Engineer: What surface of the target, an ESAT-6-like protein from Nocardia, does the binder cover?

Analyst: A long, largely hydrophobic face formed by its helices, with charged residues scattered along it. All structures and outcomes here are computed, not measured.

Engineer: The target sequence is: MSDHMLYDEATMTELFNNLNENYAKLQQEGENLETAAAKLSQAWEGNAALAGFTTVKSKWDNEFGDTLVILNKVAAAVENALQRALGTDQKIGDGFSF

The starting binder, with three helices, is: SVRARAEELAREYLGISEESSRRARRVERALERFARGEGGAPELASLGQRYAEAFVEASERFFDRLAAIPPDERAEVMRELLRLLEEGRR

The two are predicted to dock like this:
């Protein structure tokens, strides 16, 4: 008999789906910030501030990429746990039932 | 003042970077515990979600503040901000 809810297929699938949704939301927010940055660049055209803004934006792009890497690592770990739970559940159901 | 605004912006940016590093280390430790069977997937997912949400919220706030720099101060604030960020990396 299963003794922990962490391997419940529905719960693990929901966790994995939520992480994928968060990844997609993070990518959308990055695109929204790119759009806002483009508007700032247009308003700041011909101003020394534009060069500074571009440099700061580049630094932010690096941090954003690092954030995506970390979230991908979490998603991969949860996916691996889901696959193990499915294999364990199937093996127990198939191999032990009879 | 220009200097005060640039200093506040630099603290905010560097704070985002420091907090991101702290959260990344927490997630990496949670990943290692999870690999050893010592942690649960819900805890790991929660840490990753909070990490992503915190970064997005802080980033939106920071860019809003950049956009709010008065037009006549933009060039000087951004120049000073870059200088402070380069000092903070040292």
């Amino acid at each position: 008999m299963s003794d922990h809810m962490l391997y419940d297929e529905a719960t693990m699938t929901e966790l994995f789906n939520n992480l994928n949704e968060n990844y997609a939301k993070l990518q959308q927010e990055g695109e929204n910030l790119e759009t806002a940055a483009a508007k700032l660049s247009q308003a700041w055209e011909g101003n020394a501030a534009l060069a500074g803004f571009t440099t700061v934006k580049s630094k932010w792009d690096n941090e954003f990429g690092d954030t995506l890497v970390i979230l991908n690592k979490v998603a991969a770990a949860v996916e691996n746990a889901l696959q193990r739970a499915l294999g364990t559940d199937q093996k127990i159901g198939d191999g032990f039932s009879f | 003042s220009v200097r005060a605004r640039a200093e506040e912006l630099a603290r905010e940016y560097l704070g985002i970077s420091e907090e991101s590093s702290r959260r990344a280390r927490r997630v990496e430790r949670a990943l290692e515990r999870f690999a050893r069977g010592e942690g649960g997937a819900p805890e790991l997912a929660s840490l990753g979600q909070r990490y992503a949400e915190a970064f997005v919220e802080a980033s939106e706030r920071f860019f809003d503040r950049l956009a709010a720099i008065p037009p006549d101060e933009r060039a000087e604030v951004m120049r000073e901000l870059l200088r402070l960020l380069e000092e903070g990396r040292r």

The first round is V27->I, in the binder's helix 1, where valine rests on target I70. Is the variant predicted to bind less well than the starting design?

Analyst: No, about as well. Isoleucine also rests on I70, while binder L44 loses target V74. The extra carbon seems to add little, and V27 stays.

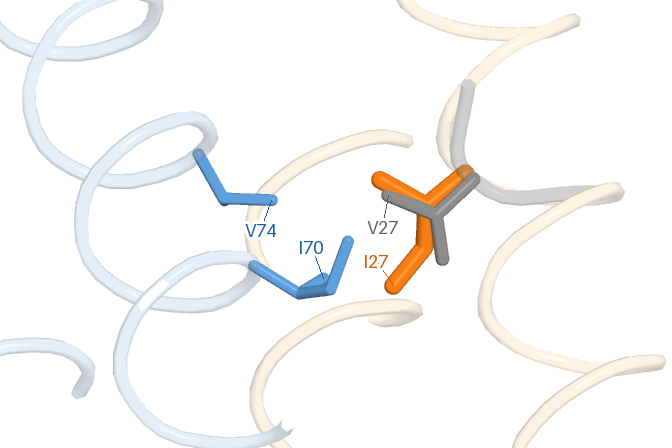
Binder edit V27->I near target I70 and V74, with the old side chain gray, the new one orange and target residues blue. Here and below, any dashes link polar atoms that lie close in one sampled model; the text counts only contacts that most of the models share.

Engineer: Binder L66, in helix 2, lies against target F53. Does L66->W do anything to predicted binding?

Analyst: Yes, it weakens it, and no reliable bound structure emerges. Tryptophan's double ring may be too bulky for the space beside F53. Leucine stays.

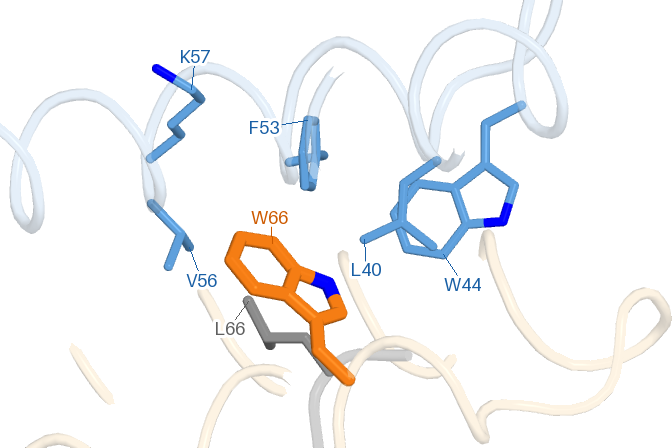
Binder edit L66->W with target L40, W44, F53, V56 and K57.

Engineer: In helix 3, binder M78 nestles among target W44, A49, G52, F53 and V56. How does M78->Q stack up against the running best on predicted binding?

Analyst: Behind it, with no trustworthy placement on the target. Glutamine is similar in length, but its amide probably lacks hydrogen-bond partners in this greasy hollow. Methionine is kept.

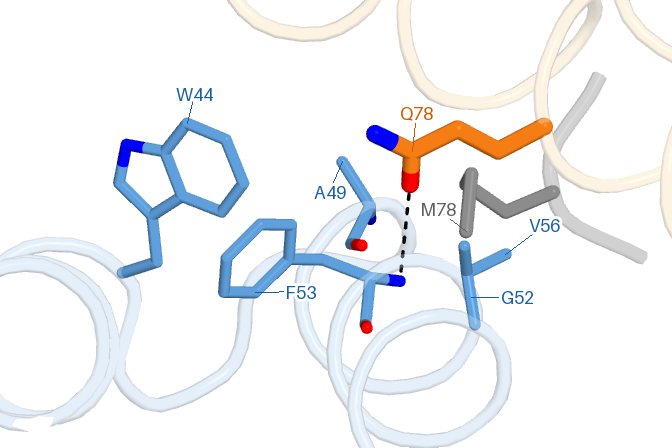
Binder edit M78->Q with target W44, A49, G52, F53 and V56.

Engineer: Binder L85, also in helix 3, only grazes target V56 and K59. Is L85->N expected to bind less well than the running best?

Analyst: No, it binds better in the prediction and is carried forward. Asparagine just brushes K59. Elsewhere, binder Y13 gains target V56, binder L31 gains target V74, and binder Y51 hydrogen-bonds to target T67, while binder F63 loses target K57. A polar residue may suit this edge and let the helices settle, but its own contact doesn't explain the gain.

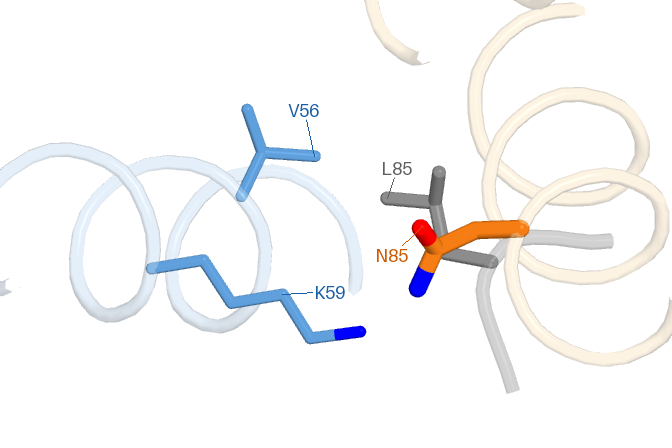
Binder edit L85->N with target V56 and K59.

Engineer: A turn earlier, binder L82 sits on target G52 and T55. Does L82->F change computed binding?

Analyst: Yes, it weakens it. Phenylalanine keeps T55 but not G52. Binder F63 also loses target F53, though binder A45 picks up target L15. The rigid ring may fit this shallow spot poorly, so L82 remains.

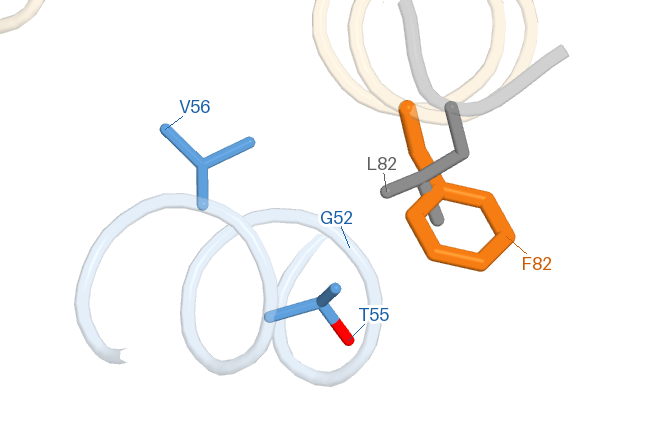
Binder edit L82->F with target G52, T55 and V56.

Engineer: Binder L44, in helix 2, touches target V74. Where do the predictions put L44->R relative to the running best?

Analyst: Far behind it, and the variant cannot be placed with confidence. Arginine likely forces a long, charged side chain onto a nonpolar patch, where burying charge is costly. The edit is dropped.

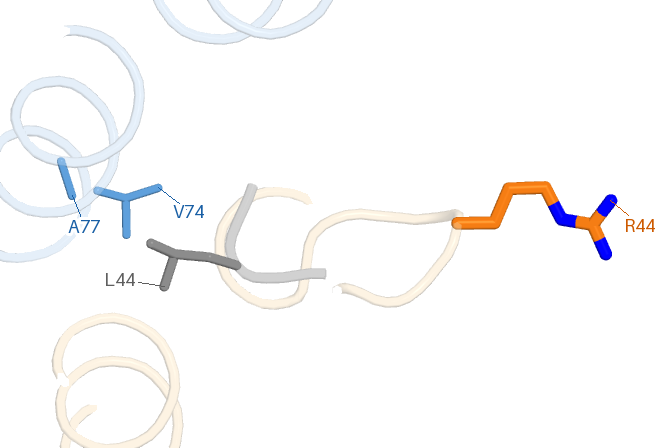
Binder edit L44->R, laid onto the earlier design's pose, with target V74 and A77.

Engineer: Next door, binder A45 contacts target L19. Is A45->V predicted to bind less well than the running best?

Analyst: No, better, and it becomes the running best. Valine reaches both target L15 and L19, although binder P42 loses target Y7. Its two extra methyl groups plausibly fill space that alanine leaves empty.

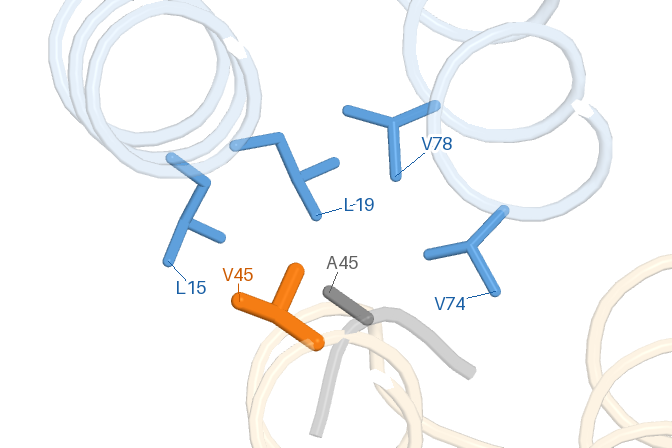
Binder edit A45->V with target L15, L19, V74 and V78.

Engineer: Binder S59, in helix 2, lies against target W60 and hydrogen-bonds to it. Does S59->D affect modelled binding?

Analyst: Yes, it weakens it greatly. Aspartate keeps both interactions with W60 but brings a negative charge close to target E63. Binder F62 loses target V56, while binder P42 and F55 gain target Y7 and T67, respectively. Repulsion and the cost of burying a carboxylate probably outweigh the hydrogen bond. Serine stays.

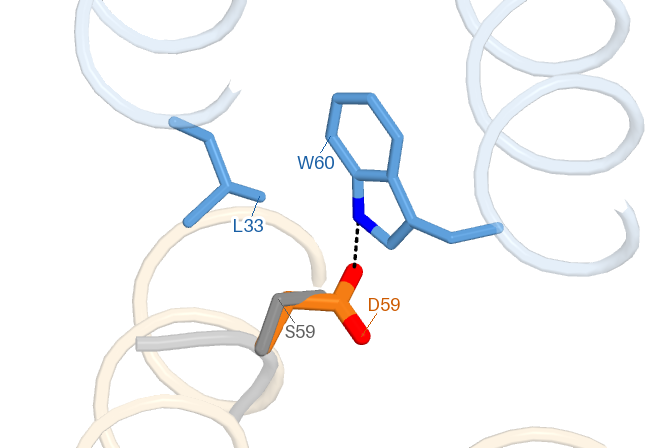
Binder edit S59->D with target L33 and W60.

Engineer: This round pairs Y13->V with M78->L. Binder Y13, in helix 1, leans on target V56 and K59, and binder M78 occupies the hollow by target W44 and F53. How does the pair compare with the running best on predicted binding?

Analyst: Far behind it, so neither is kept. Valine has no lasting target contact. Leucine holds target W44, A49 and F53 but misses G52 and V56. Binder F63 loses target F53, while binder A41 and P42 gain target Y7. Both replacements seem short of reach, but their effects can't be separated.

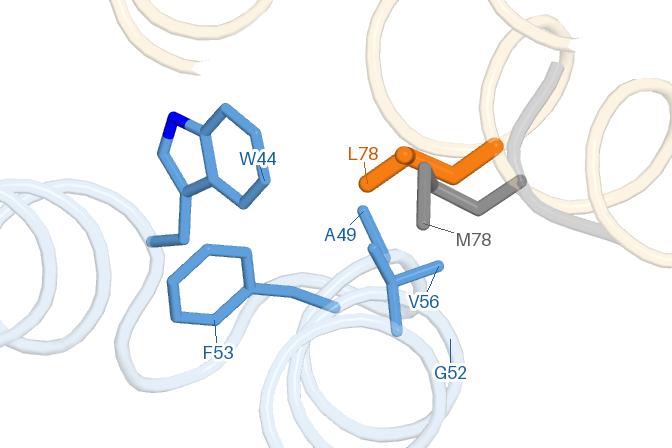
Binder edit M78->L with target W44, A49, G52, F53 and V56.

Engineer: Binder L31, in helix 1, rests on target K73 and V74. Is L31->I expected to bind less well than the running best?

Analyst: No, roughly as well. Isoleucine meets the same residues, and binder A24 gains target I70. Either branching pattern appears to fit, and L31 is retained.

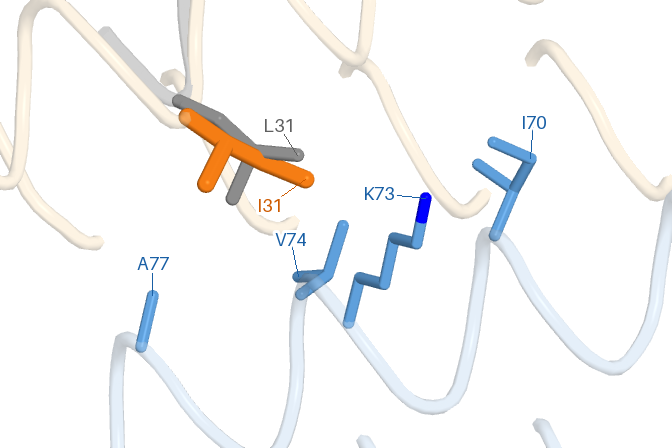
Binder edit L31->I with target I70, K73, V74 and A77.

Engineer: Now A52->M comes with S59->L, both in helix 2. Binder A52 touches target L26, and binder S59 has its hydrogen bond to target W60. Do they do anything to predicted binding?

Analyst: Yes, they weaken it sharply, and both are set aside. Methionine reaches target L26 and L71. Leucine still touches W60 but cannot hydrogen-bond through its side chain. Binder F62 shifts from target V56 to W60, and binder F55 gains target T67. Given the aspartate result, position 59 may need something small, polar and uncharged, though this pair doesn't isolate the cause.

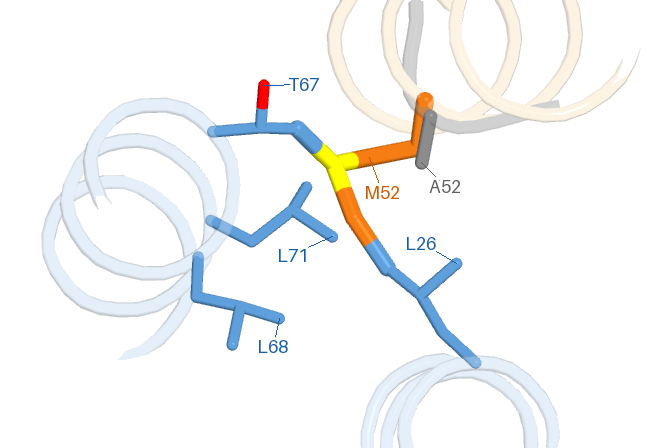
Binder edit A52->M with target L26, T67, L68 and L71.

Engineer: L44->R returns, now beside binder V45, with the leucine still on target V74. How does it stack up against the running best in the prediction?

Analyst: Far behind it, again without a dependable bound structure. The larger neighbor doesn't rescue it, which supports the idea that this patch tolerates charge poorly. L44 stays.

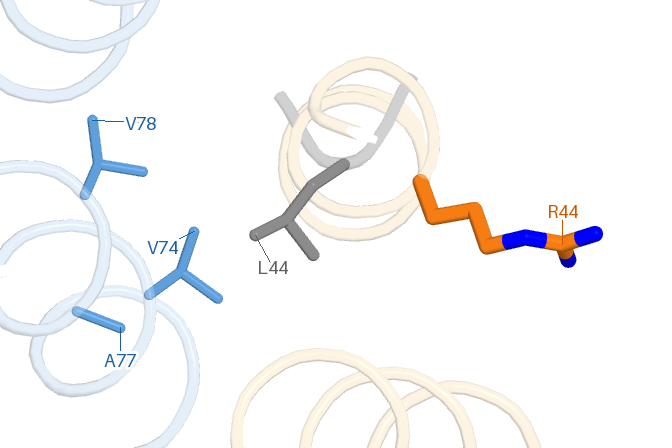
Binder edit L44->R with target V74, A77 and V78.

Engineer: Next are P42->E and A52->M, both in helix 2. Binder P42 touches target L15, and binder A52 touches target L26. Is this variant predicted to bind less well than the running best?

Analyst: No, better, and both edits go forward. Glutamate keeps the L15 contact, while methionine spreads across target L26, T67, L68 and L71. Binder F55 gains target T67, and binder A67 gains target L40. Methionine plausibly fills a groove between the target's helices, and glutamate may suit the start of a helix, but neither can be credited alone. The result also makes S59->L the likelier problem in the earlier pair.

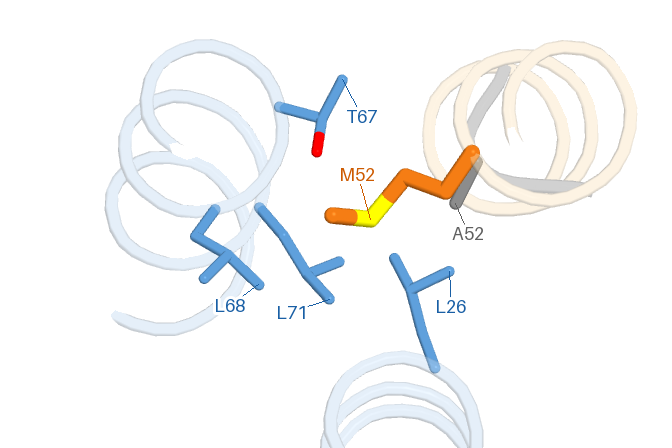
Binder edit A52->M with target L26, T67, L68 and L71.

Engineer: Binder G40, in the loop before helix 2, makes no consistent target contact. Does G40->S alter computed binding?

Analyst: Not really, it's about neutral. Serine makes no consistent contact either, presumably because this position lies away from the interface. Glycine remains.

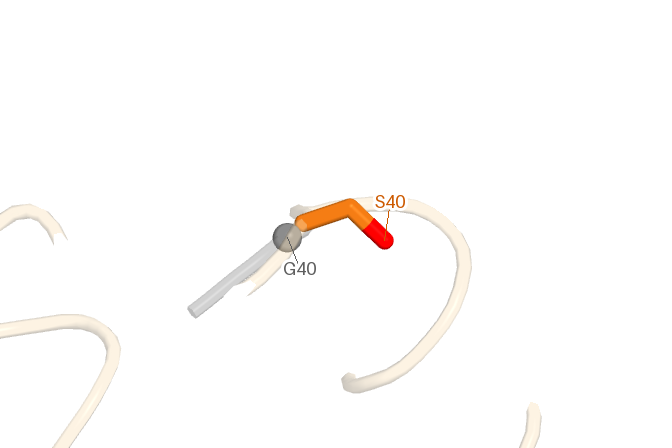
Binder edit G40->S, with no target residue close enough to draw.

Engineer: Binder E60, in helix 2, lies on target L33, and in the starting design it sits near target E29. How does E60->R compare with the running best on predicted binding?

Analyst: Ahead of it, so it is adopted. Arginine still lies on L33 and forms a salt bridge with E29, although binder F63 loses L33. The likely benefit is an opposite charge facing that glutamate, carried on a stem long enough to cover the leucine.

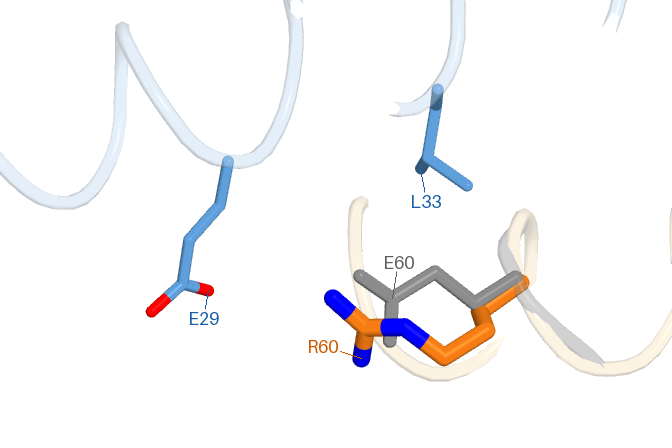
Binder edit E60->R with target E29 and L33.

Engineer: Then A24->G comes with V56->A. Binder A24, in helix 1, skims target I70, and binder V56, in helix 2, contacts target L33. Is the pair expected to bind less well than the running best?

Analyst: Yes, less well, and neither is kept. Glycine still skims I70, while alanine meets target E29 instead of L33. Binder M52 trades target F64 and T67 for N22, and binder V45's backbone loses a hydrogen bond to target Y23. Binder E28 gains target I70, and binder F63 regains L33. Glycine may loosen its helix and alanine may leave a gap, but either could be responsible.

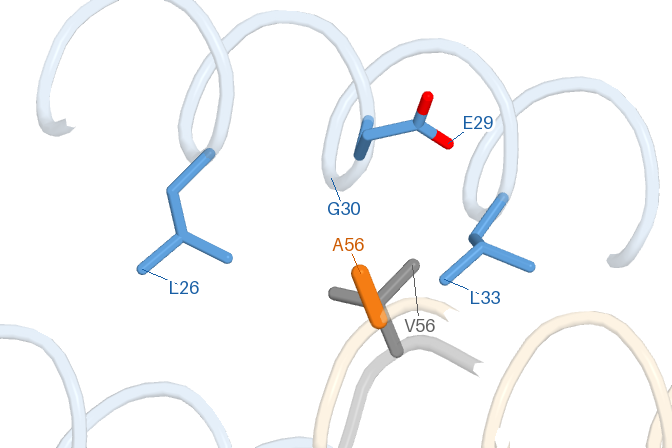
Binder edit V56->A with target L26, E29, G30 and L33.

Engineer: Which design comes out best overall?

Analyst: The one carrying P42->E, A45->V, A52->M, E60->R and L85->N. It is predicted to bind far better than the start, with a confidently modelled interface.

Its sequence is: SVRARAEELAREYLGISEESSRRARRVERALERFARGEGGAEELVSLGQRYMEAFVEASRRFFDRLAAIPPDERAEVMRELLRLNEEGRR

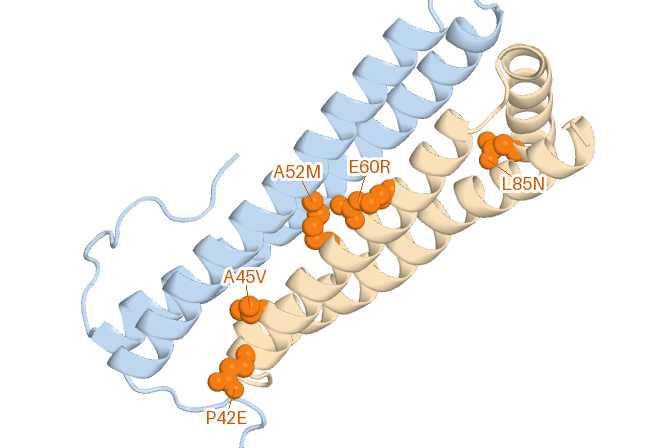
The whole final complex, with the target pale blue, the binder pale orange and side chains that differ from the start as orange spheres.

Engineer: So what does this target want from a binder?

Analyst: The predictions favor a well-fitted hydrophobic strip along helix 2: binder L44 on target V74, binder V45 on target L15 and L19, binder L66 on target F53, and probably binder M52 between target L26 and L71. Binder F55 and F63 flank target W60, though neither is varied here. In helix 3, they favor flexible, nonpolar M78 by target W44 and F53, and L82 over target G52 and T55. In helix 1, binder positions 27 and 31 accept isoleucine as readily as their original residues.

Among polar positions, they favor a small, neutral serine at binder 59 to hydrogen-bond with target W60, arginine at binder 60 opposite target E29, and asparagine at peripheral binder 85.

They disfavor arginine at binder 44, glutamine at 78, aspartate at 59, and the bulky aromatics tried at 66 and 82. Shrinking binder Y13 or V56 also looks unfavorable, though that evidence comes only from paired edits.